User: The target is the TniQ protein from Pseudomonadota: MSDHWIQFVPADPNAQPTKDAAERAVQLLSSCAPRADKVSFELKENTEFFSGLGNLSDIQCPACGVDVEHWWRGAIDRAWQTLFRDLAVTTPCCGSQTSLNDLRYIWPAAFGRFVLEAMNPDIGNTTAEQDDQLAKCLGLPLRKVLAHL

The starting minibinder is: QFSEAFLKRVEKNYEKMVKKIEKVREKFKGKDDEKEERIEIKKAKLRFLNQVFAPGMSEDEKKFVLKLIQ

Here is the predicted structure of the unmutated complex.
């Protein structure tokens, strides 16, 4: 038996909602996934990576489109040395200046210091309308990460 | 044959995970809340995996980190 998560991370890796907004968003997400094992949020001091785990797939350079697998790992290791405060990267493939958060993750992934999540939500996904309502509730644009283990 | 940077990241996040799991087990010590304890332990494991999973991980690296959470 595997575990699934629907995770919402602010599009800006440094952004955090207020605790009150996060608490309201937990209630809203709970109504979207009433049979989830747990709906919760986490406010973090440092940025973390939300990889999608087993779903993590191909990653492409947003400028030239080539697969970044052979250099991405070194870039992540270097960014970790700053606790992901510095996500800037000059891509070895074409010299483009971008952010690790702005690479083309074919299966979405995110960097952030806040997450709202539903563990084993017993729904496949939230709808776009539900995603918009969650973003409005939190007051922040969001990226959705579907994680599977 | 894992890089030093990878091993350092795994070690630091593994230590954080273990300490969190210890706190969870103490929180639920003597309580009949087995489901909630299991959920909190799974959350700690998820946070660890998120910090160490990366695209381009070898199958050996994936097996290594998944074994740490068993």
């Amino acid at each position: 038996m595997s575990d699934h998560w629907i995770q919402f991370v602010p599009a800006d890796p440094n952004a955090q909602p207020t605790k009150d907004a996060a608490e309201r968003a937990v209630q809203l997400l709970s109504s979207c996934a009433p049979r989830a094992d747990k709906v919760s949020f986490e406010l973090k001091e440092n940025t973390e990576f939300f990889s999608g785990l087993g779903n993590l797939s191909d990653i492409q350079c947003p400028a030239c489109g080539v697969d970044v697998e052979h250099w991405w790992r070194g870039a992540i290791d270097r960014a970790w040395q700053t606790l992901f405060r510095d996500l800037a990267v000059t891509t070895p493939c074409c010299g483009s200046q971008t952010s690790l958060n702005d690479l083309r993750y074919i299966w979405p992934a995110a960097f952030g210091r806040f997450v709202l999540e539903a563990m084993n939500p017993d729904i496949g996904n939230t709808t776009a309308e539900q995603d918009d309502q969650l973003a409005k509730c939190l007051g922040l644009p969001l990226r959705k990460v579907l994680a599977h283990l | 044959q894992f890089s030093e940077a990878f091993l350092k990241r795994v070690e630091k996040n593994y230590e954080k995970m273990v300490k969190k799991i210890e706190k969870v087990r103490e929180k639920f010590k003597g309580k009949d809340d087995e489901k909630e304890e299991r959920i909190e332990i799974k959350k700690a494991k998820l946070r660890f995996l998120n910090q160490v999973f990366a695209p381009g991980m070898s199958e050996d690296e994936k097996k290594f980190v998944l074994k740490l959470i068993q």

Advisor: All structures and binding changes here are computed predictions, not laboratory measurements.

User: In helix 1, binder Arg9 forms a salt bridge with target Asp77, rests against Trp80 and sits near the like-charged Arg73. Does R9E reduce predicted affinity?

Advisor: Yes, it reduces predicted affinity, so the starting sequence remains the working design. The variant cannot be placed reliably on the target. Glutamate probably turns the attraction to Asp77 into repulsion.

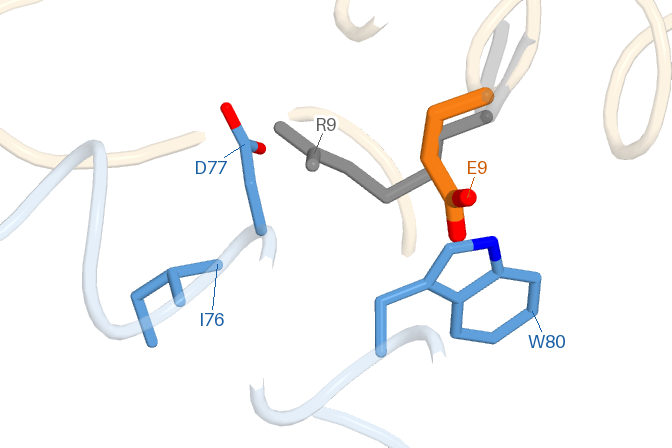
R9E overlaid on the earlier pose near target Asp77 and Trp80, with the old side chain gray, the new one orange and target residues blue. These views use one predicted model apiece and draw its polar contacts as dashes; the discussion ignores those that don't recur across predictions.

User: Binder Arg47, in helix 2, pairs with target Glu42 and Glu117, close to the positive Lys44. Would you keep R47G or drop it?

Advisor: Either way; predicted binding hardly shifts, and the working design stays. Glycine makes no lasting target contact. Relief from Lys44's repulsion may offset the lost salt bridges.

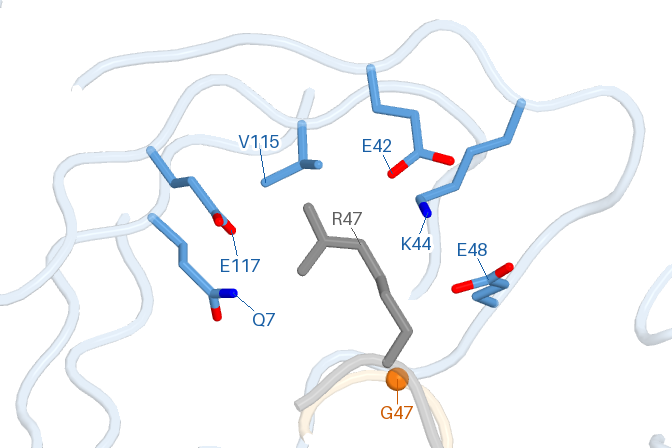
R47G with target Glu42, Lys44 and Glu117.

User: Pro55, in the binder's loop, lies against target Leu56, Ile59 and Trp72. True or false: P55A strengthens modelled binding.

Advisor: True, modelled binding improves greatly, and P55A enters the working design. Ala55 retains only the Ile59 contact, while binder Lys42 gains target Trp5 and binder Ala54 loses Trp72. Removing proline's backbone constraint may let the loop settle better.

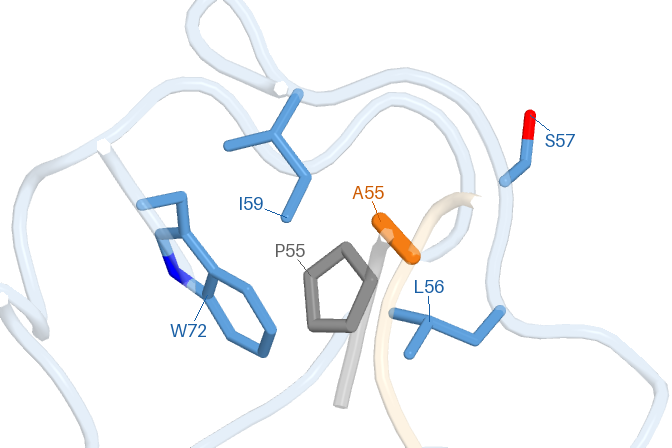
P55A beside target Leu56, Ile59 and Trp72.

User: Binder Ile39, in helix 2, touches target Lys38 and Met119. Is predicted binding stronger or weaker with I39V?

Advisor: Weaker in the prediction, so isoleucine stays. Valine touches Lys38 but loses Met119, and binder Lys42 leaves target Trp5. In this design, the shorter side chain may loosen the local packing.

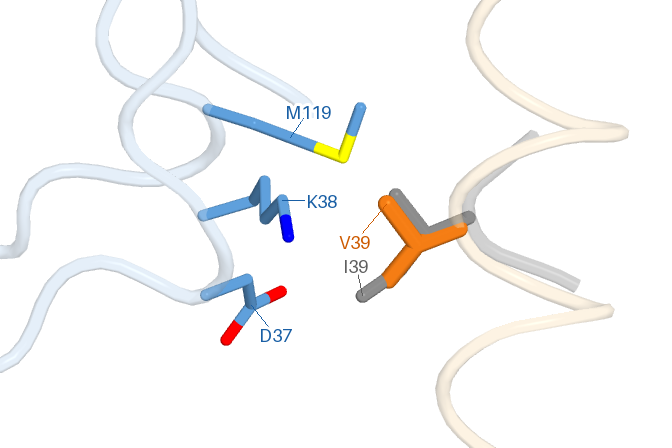
I39V with target Asp37, Lys38 and Met119.

User: Binder Leu49, also in helix 2, meets target Leu149. In what direction, if any, would L49F move computed binding?

Advisor: Downward, as computed. Phenylalanine still meets Leu149, but contacts rearrange elsewhere: binder Lys43 gains a salt bridge to target Glu117, while binder Lys42, Phe53 and Ala54 lose target Trp5, Leu53 and Arg73, respectively. The bulkier ring may nudge the helix aside.

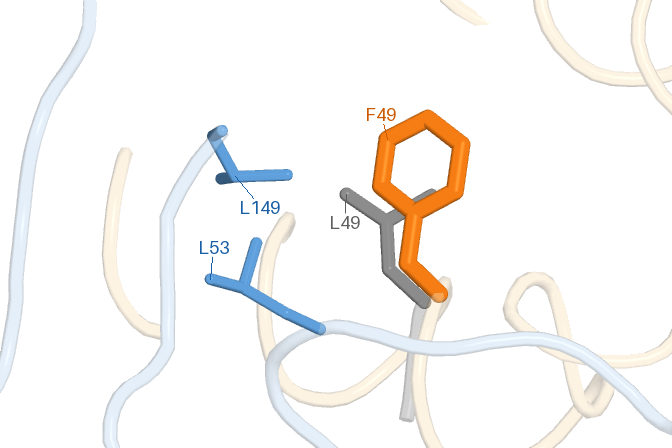
L49F near target Leu53 and Leu149.

User: Gly56, in the binder's loop, only grazes target Glu69 and Arg73. Does G56M reduce expected affinity?

Advisor: Yes, expected affinity falls sharply. Methionine reaches target Leu56, Ile59 and Trp72, and its backbone hydrogen-bonds to Arg73. However, binder Phe53 trades target Leu53 for Ile76 and Phe84, and binder Asn50 loses target Phe50. Fitting a long side chain here probably distorts the loop.

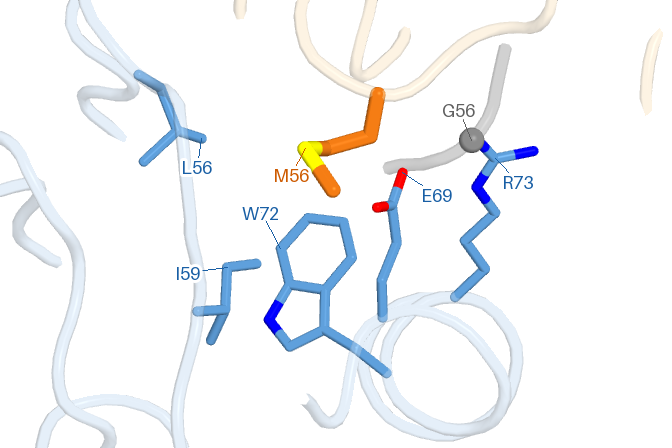
G56M with target Leu56, Ile59, Trp72 and Arg73, the earlier binder overlaid on the new pose.

User: Binder Lys43, in helix 2, hydrogen-bonds to target Ser40 and touches Met119. Would you keep K43Y or drop it?

Advisor: Drop it; predicted binding suffers badly. Tyrosine lies against target Trp5, Glu117 and Met119, but the Ser40 bond disappears, as does binder Glu36's salt bridge to target Lys38. A rigid ring seems a poor substitute for lysine's flexible polar reach.

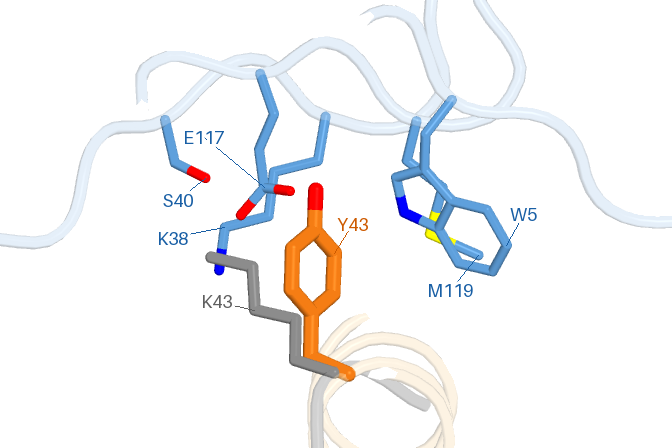
K43Y among target Trp5, Ser40, Glu117 and Met119.

User: Binder Asn13, in helix 1, just brushes target Trp80. True or false: N13A strengthens predicted binding.

Advisor: False; predicted binding gets weaker. Alanine has no stable target contact, and binder Arg47 switches its salt bridge from target Glu48 to Glu117. Asparagine's faint contact does little to explain the loss.

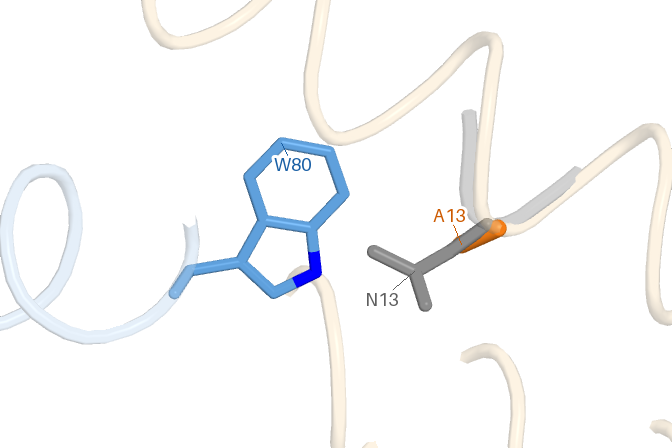
N13A beside target Trp80.

User: Binder Phe6, in helix 1, makes glancing contact with target Arg73 and Asp77. Pick the word for modelled binding with F6W: stronger or weaker?

Advisor: Stronger, by a large predicted margin, so F6W joins P55A in the working design. Tryptophan skims the same residues, leaving the gain unexplained by contacts. Its larger ring might steady the binder's own fold.

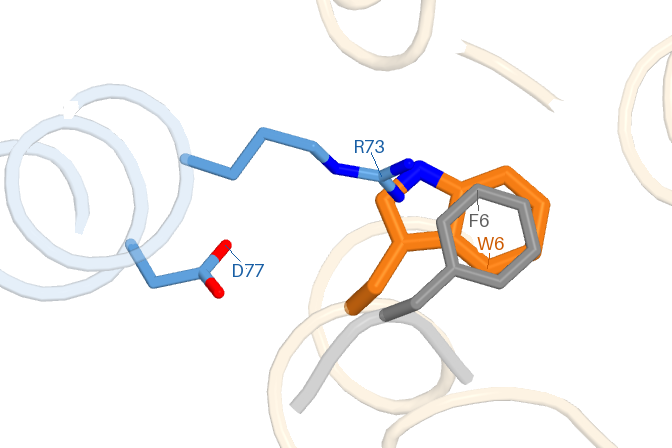
F6W near target Arg73 and Asp77.

User: Ala54, in the binder's loop, nestles against target Trp72 and Arg73. Which way, if any, would A54F move predicted binding?

Advisor: Steeply downward, the prediction says. Phe54 contacts target Leu53 instead, and the binder shifts position. Binder Phe53 loses Leu53, and binder Ala55 loses target Ile59. The ring is probably too large for alanine's space.

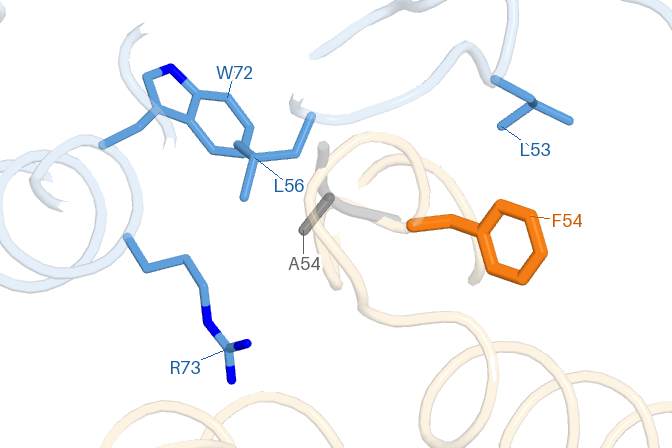
A54F with target Leu53, Trp72 and Arg73.

User: Binder Asn50, in helix 2, touches target Phe50 and hydrogen-bonds to the backbone and side chain of Ser51. Does N50K reduce computed affinity?

Advisor: Yes, it greatly reduces computed affinity. No dependable bound arrangement emerges. Lysine probably cannot reproduce the short amide's hydrogen bonds, and its charge may be costly to bury.

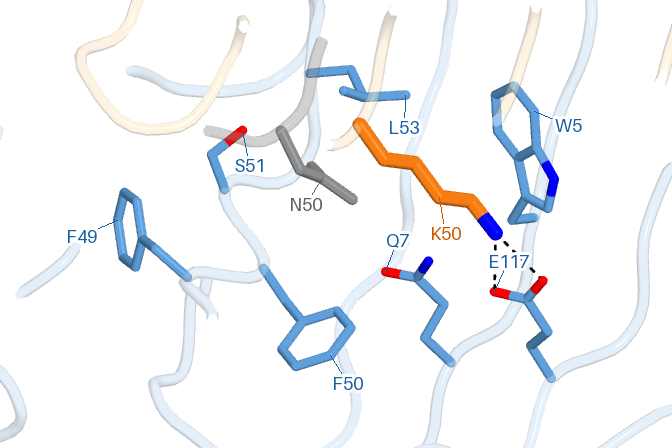
N50K near target Phe49, Phe50 and Ser51.

User: Phe53, in the binder's loop, rests on target Leu53. Would you keep F53L or drop it?

Advisor: Drop it; modelled binding suffers. Leucine preserves that contact, but binder Ala55 loses target Ile59. The aromatic ring may help hold the loop in position.

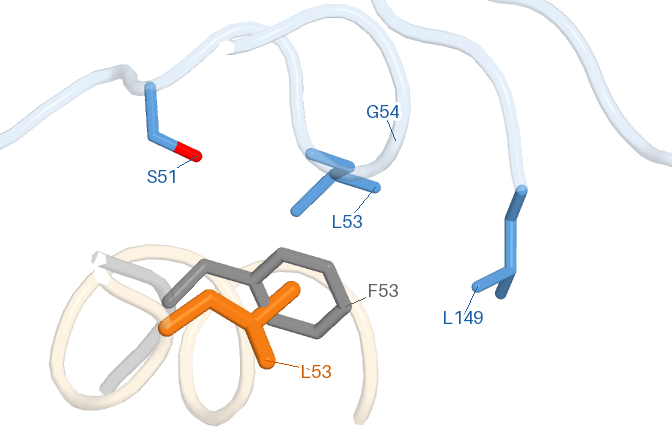
F53L beside target Ser51, Leu53 and Leu149.

User: Binder Ile39 still touches target Lys38 and Met119. True or false: I39Y strengthens predicted binding.

Advisor: False; predicted binding is essentially unchanged, so the mutation is not carried forward. Tyrosine keeps both contacts and adds target Asp37. There appears to be room for a ring, but little reward.

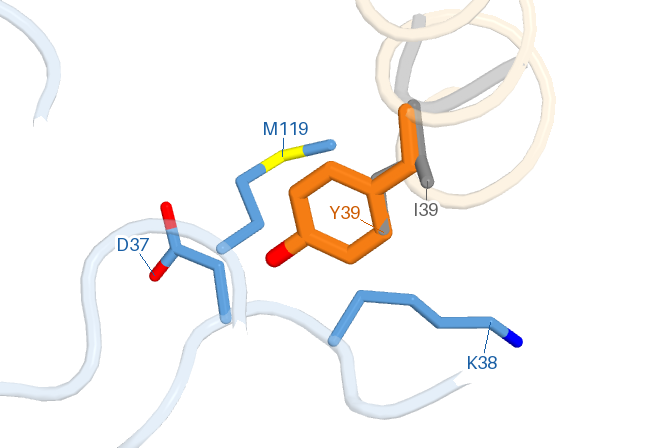
I39Y with target Asp37, Lys38 and Met119.

User: This round repeats I39V at that same site, now with F6W present. Is computed binding stronger or weaker?

Advisor: Neither; computed binding is about equal, and Ile39 stays. This time valine holds both target Lys38 and Met119. Retaining Met119 may be why it is tolerated now.

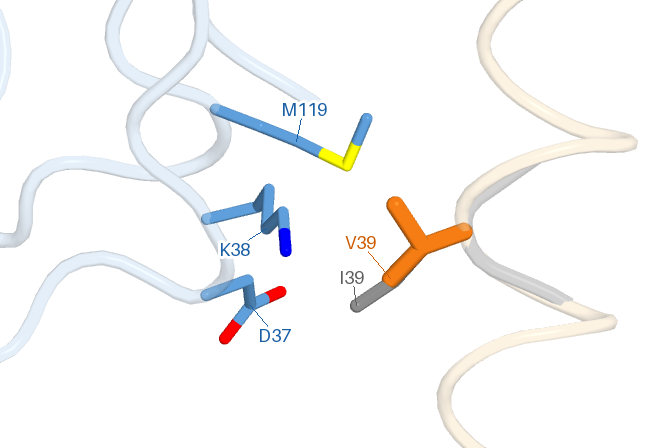
I39V beside target Asp37, Lys38 and Met119.

User: Returning to binder Phe53, which lies on target Leu53, in what direction would F53Q move expected binding, if at all?

Advisor: Expected binding moves downward. Glutamine touches target Ser51 and Leu56 and hydrogen-bonds to Leu53's backbone. However, binder Ala55 loses target Ile59, and binder Gly56 loses its backbone hydrogen bond to target Glu69. As with leucine, removing the ring seems to unsettle the loop.

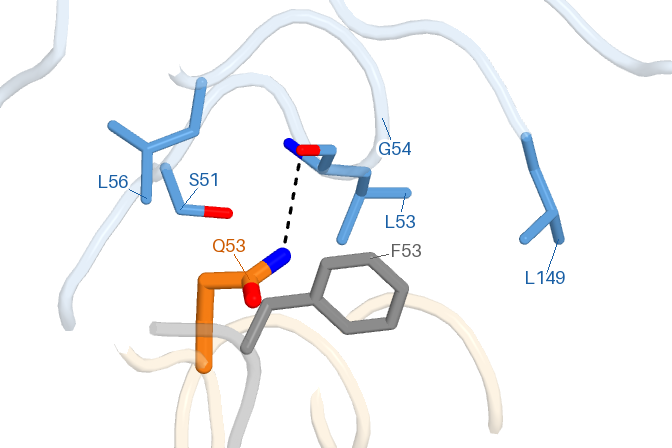
F53Q among target Ser51, Leu53 and Leu56.

User: Binder Lys8, in helix 1, scarcely reaches target Trp80. Does K8E reduce predicted affinity?

Advisor: No, predicted affinity stays about level, and the working design is unchanged. Glutamate only brushes target Trp80 and Gln81, so this position is probably too peripheral for its charge to matter.

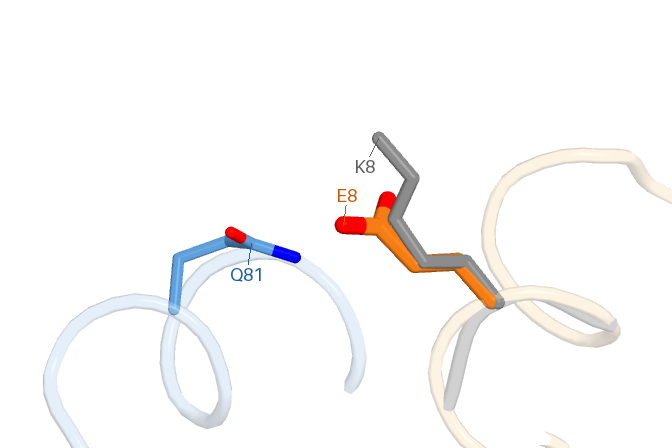
K8E near target Gln81.

User: Binder Leu46, in helix 2, sits against target Trp5 and Leu53. Would you keep L46I or drop it?

Advisor: Either way; modelled binding barely moves, so Leu46 remains. Isoleucine meets the same partners, suggesting that this hydrophobic patch accepts either shape.

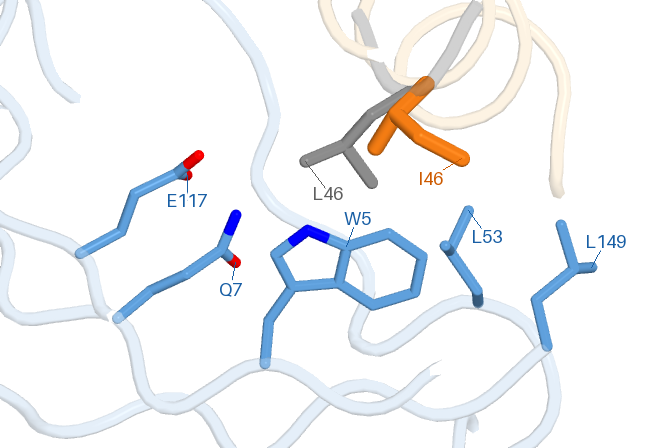
L46I with target Trp5 and Leu53.

User: Which design comes out best overall?

Advisor: The F6W/P55A variant, which has a confidently modelled interface and is predicted to bind far better than the start: QFSEAWLKRVEKNYEKMVKKIEKVREKFKGKDDEKEERIEIKKAKLRFLNQVFAAGMSEDEKKFVLKLIQ

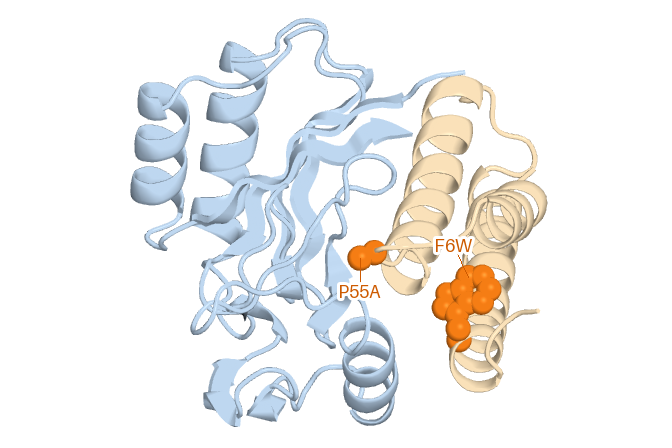
The final complex, with the target pale blue, the binder pale orange and the F6W/P55A side chains as orange spheres.

User: What does this target want from a binder?

Advisor: The predictions favor small residues in the binder's loop, Ala54, Ala55 and Gly56, facing target Ile59, Glu69, Trp72 and Arg73. Just before them, binder Phe53 suits target Leu53 better than leucine or glutamine does.

In helix 2, they favor Asn50's amide bonding to target Ser51, Lys43 reaching target Ser40, and medium aliphatic side chains at binder positions 46 and 49 against target Trp5, Leu53 and Leu149. Binder position 39 accepts several sizes, apparently provided it reaches target Met119. In helix 1, they favor Trp6, for unclear reasons, and positive Arg9 opposite target Asp77.

They argue against bulk at binder positions 54 and 56, proline at 55, rings at 43 and 49, lysine at 50, glutamate at 9 and alanine at 13. Extra contacts from a larger side chain do not by themselves improve predicted binding, especially when neighboring residues lose theirs.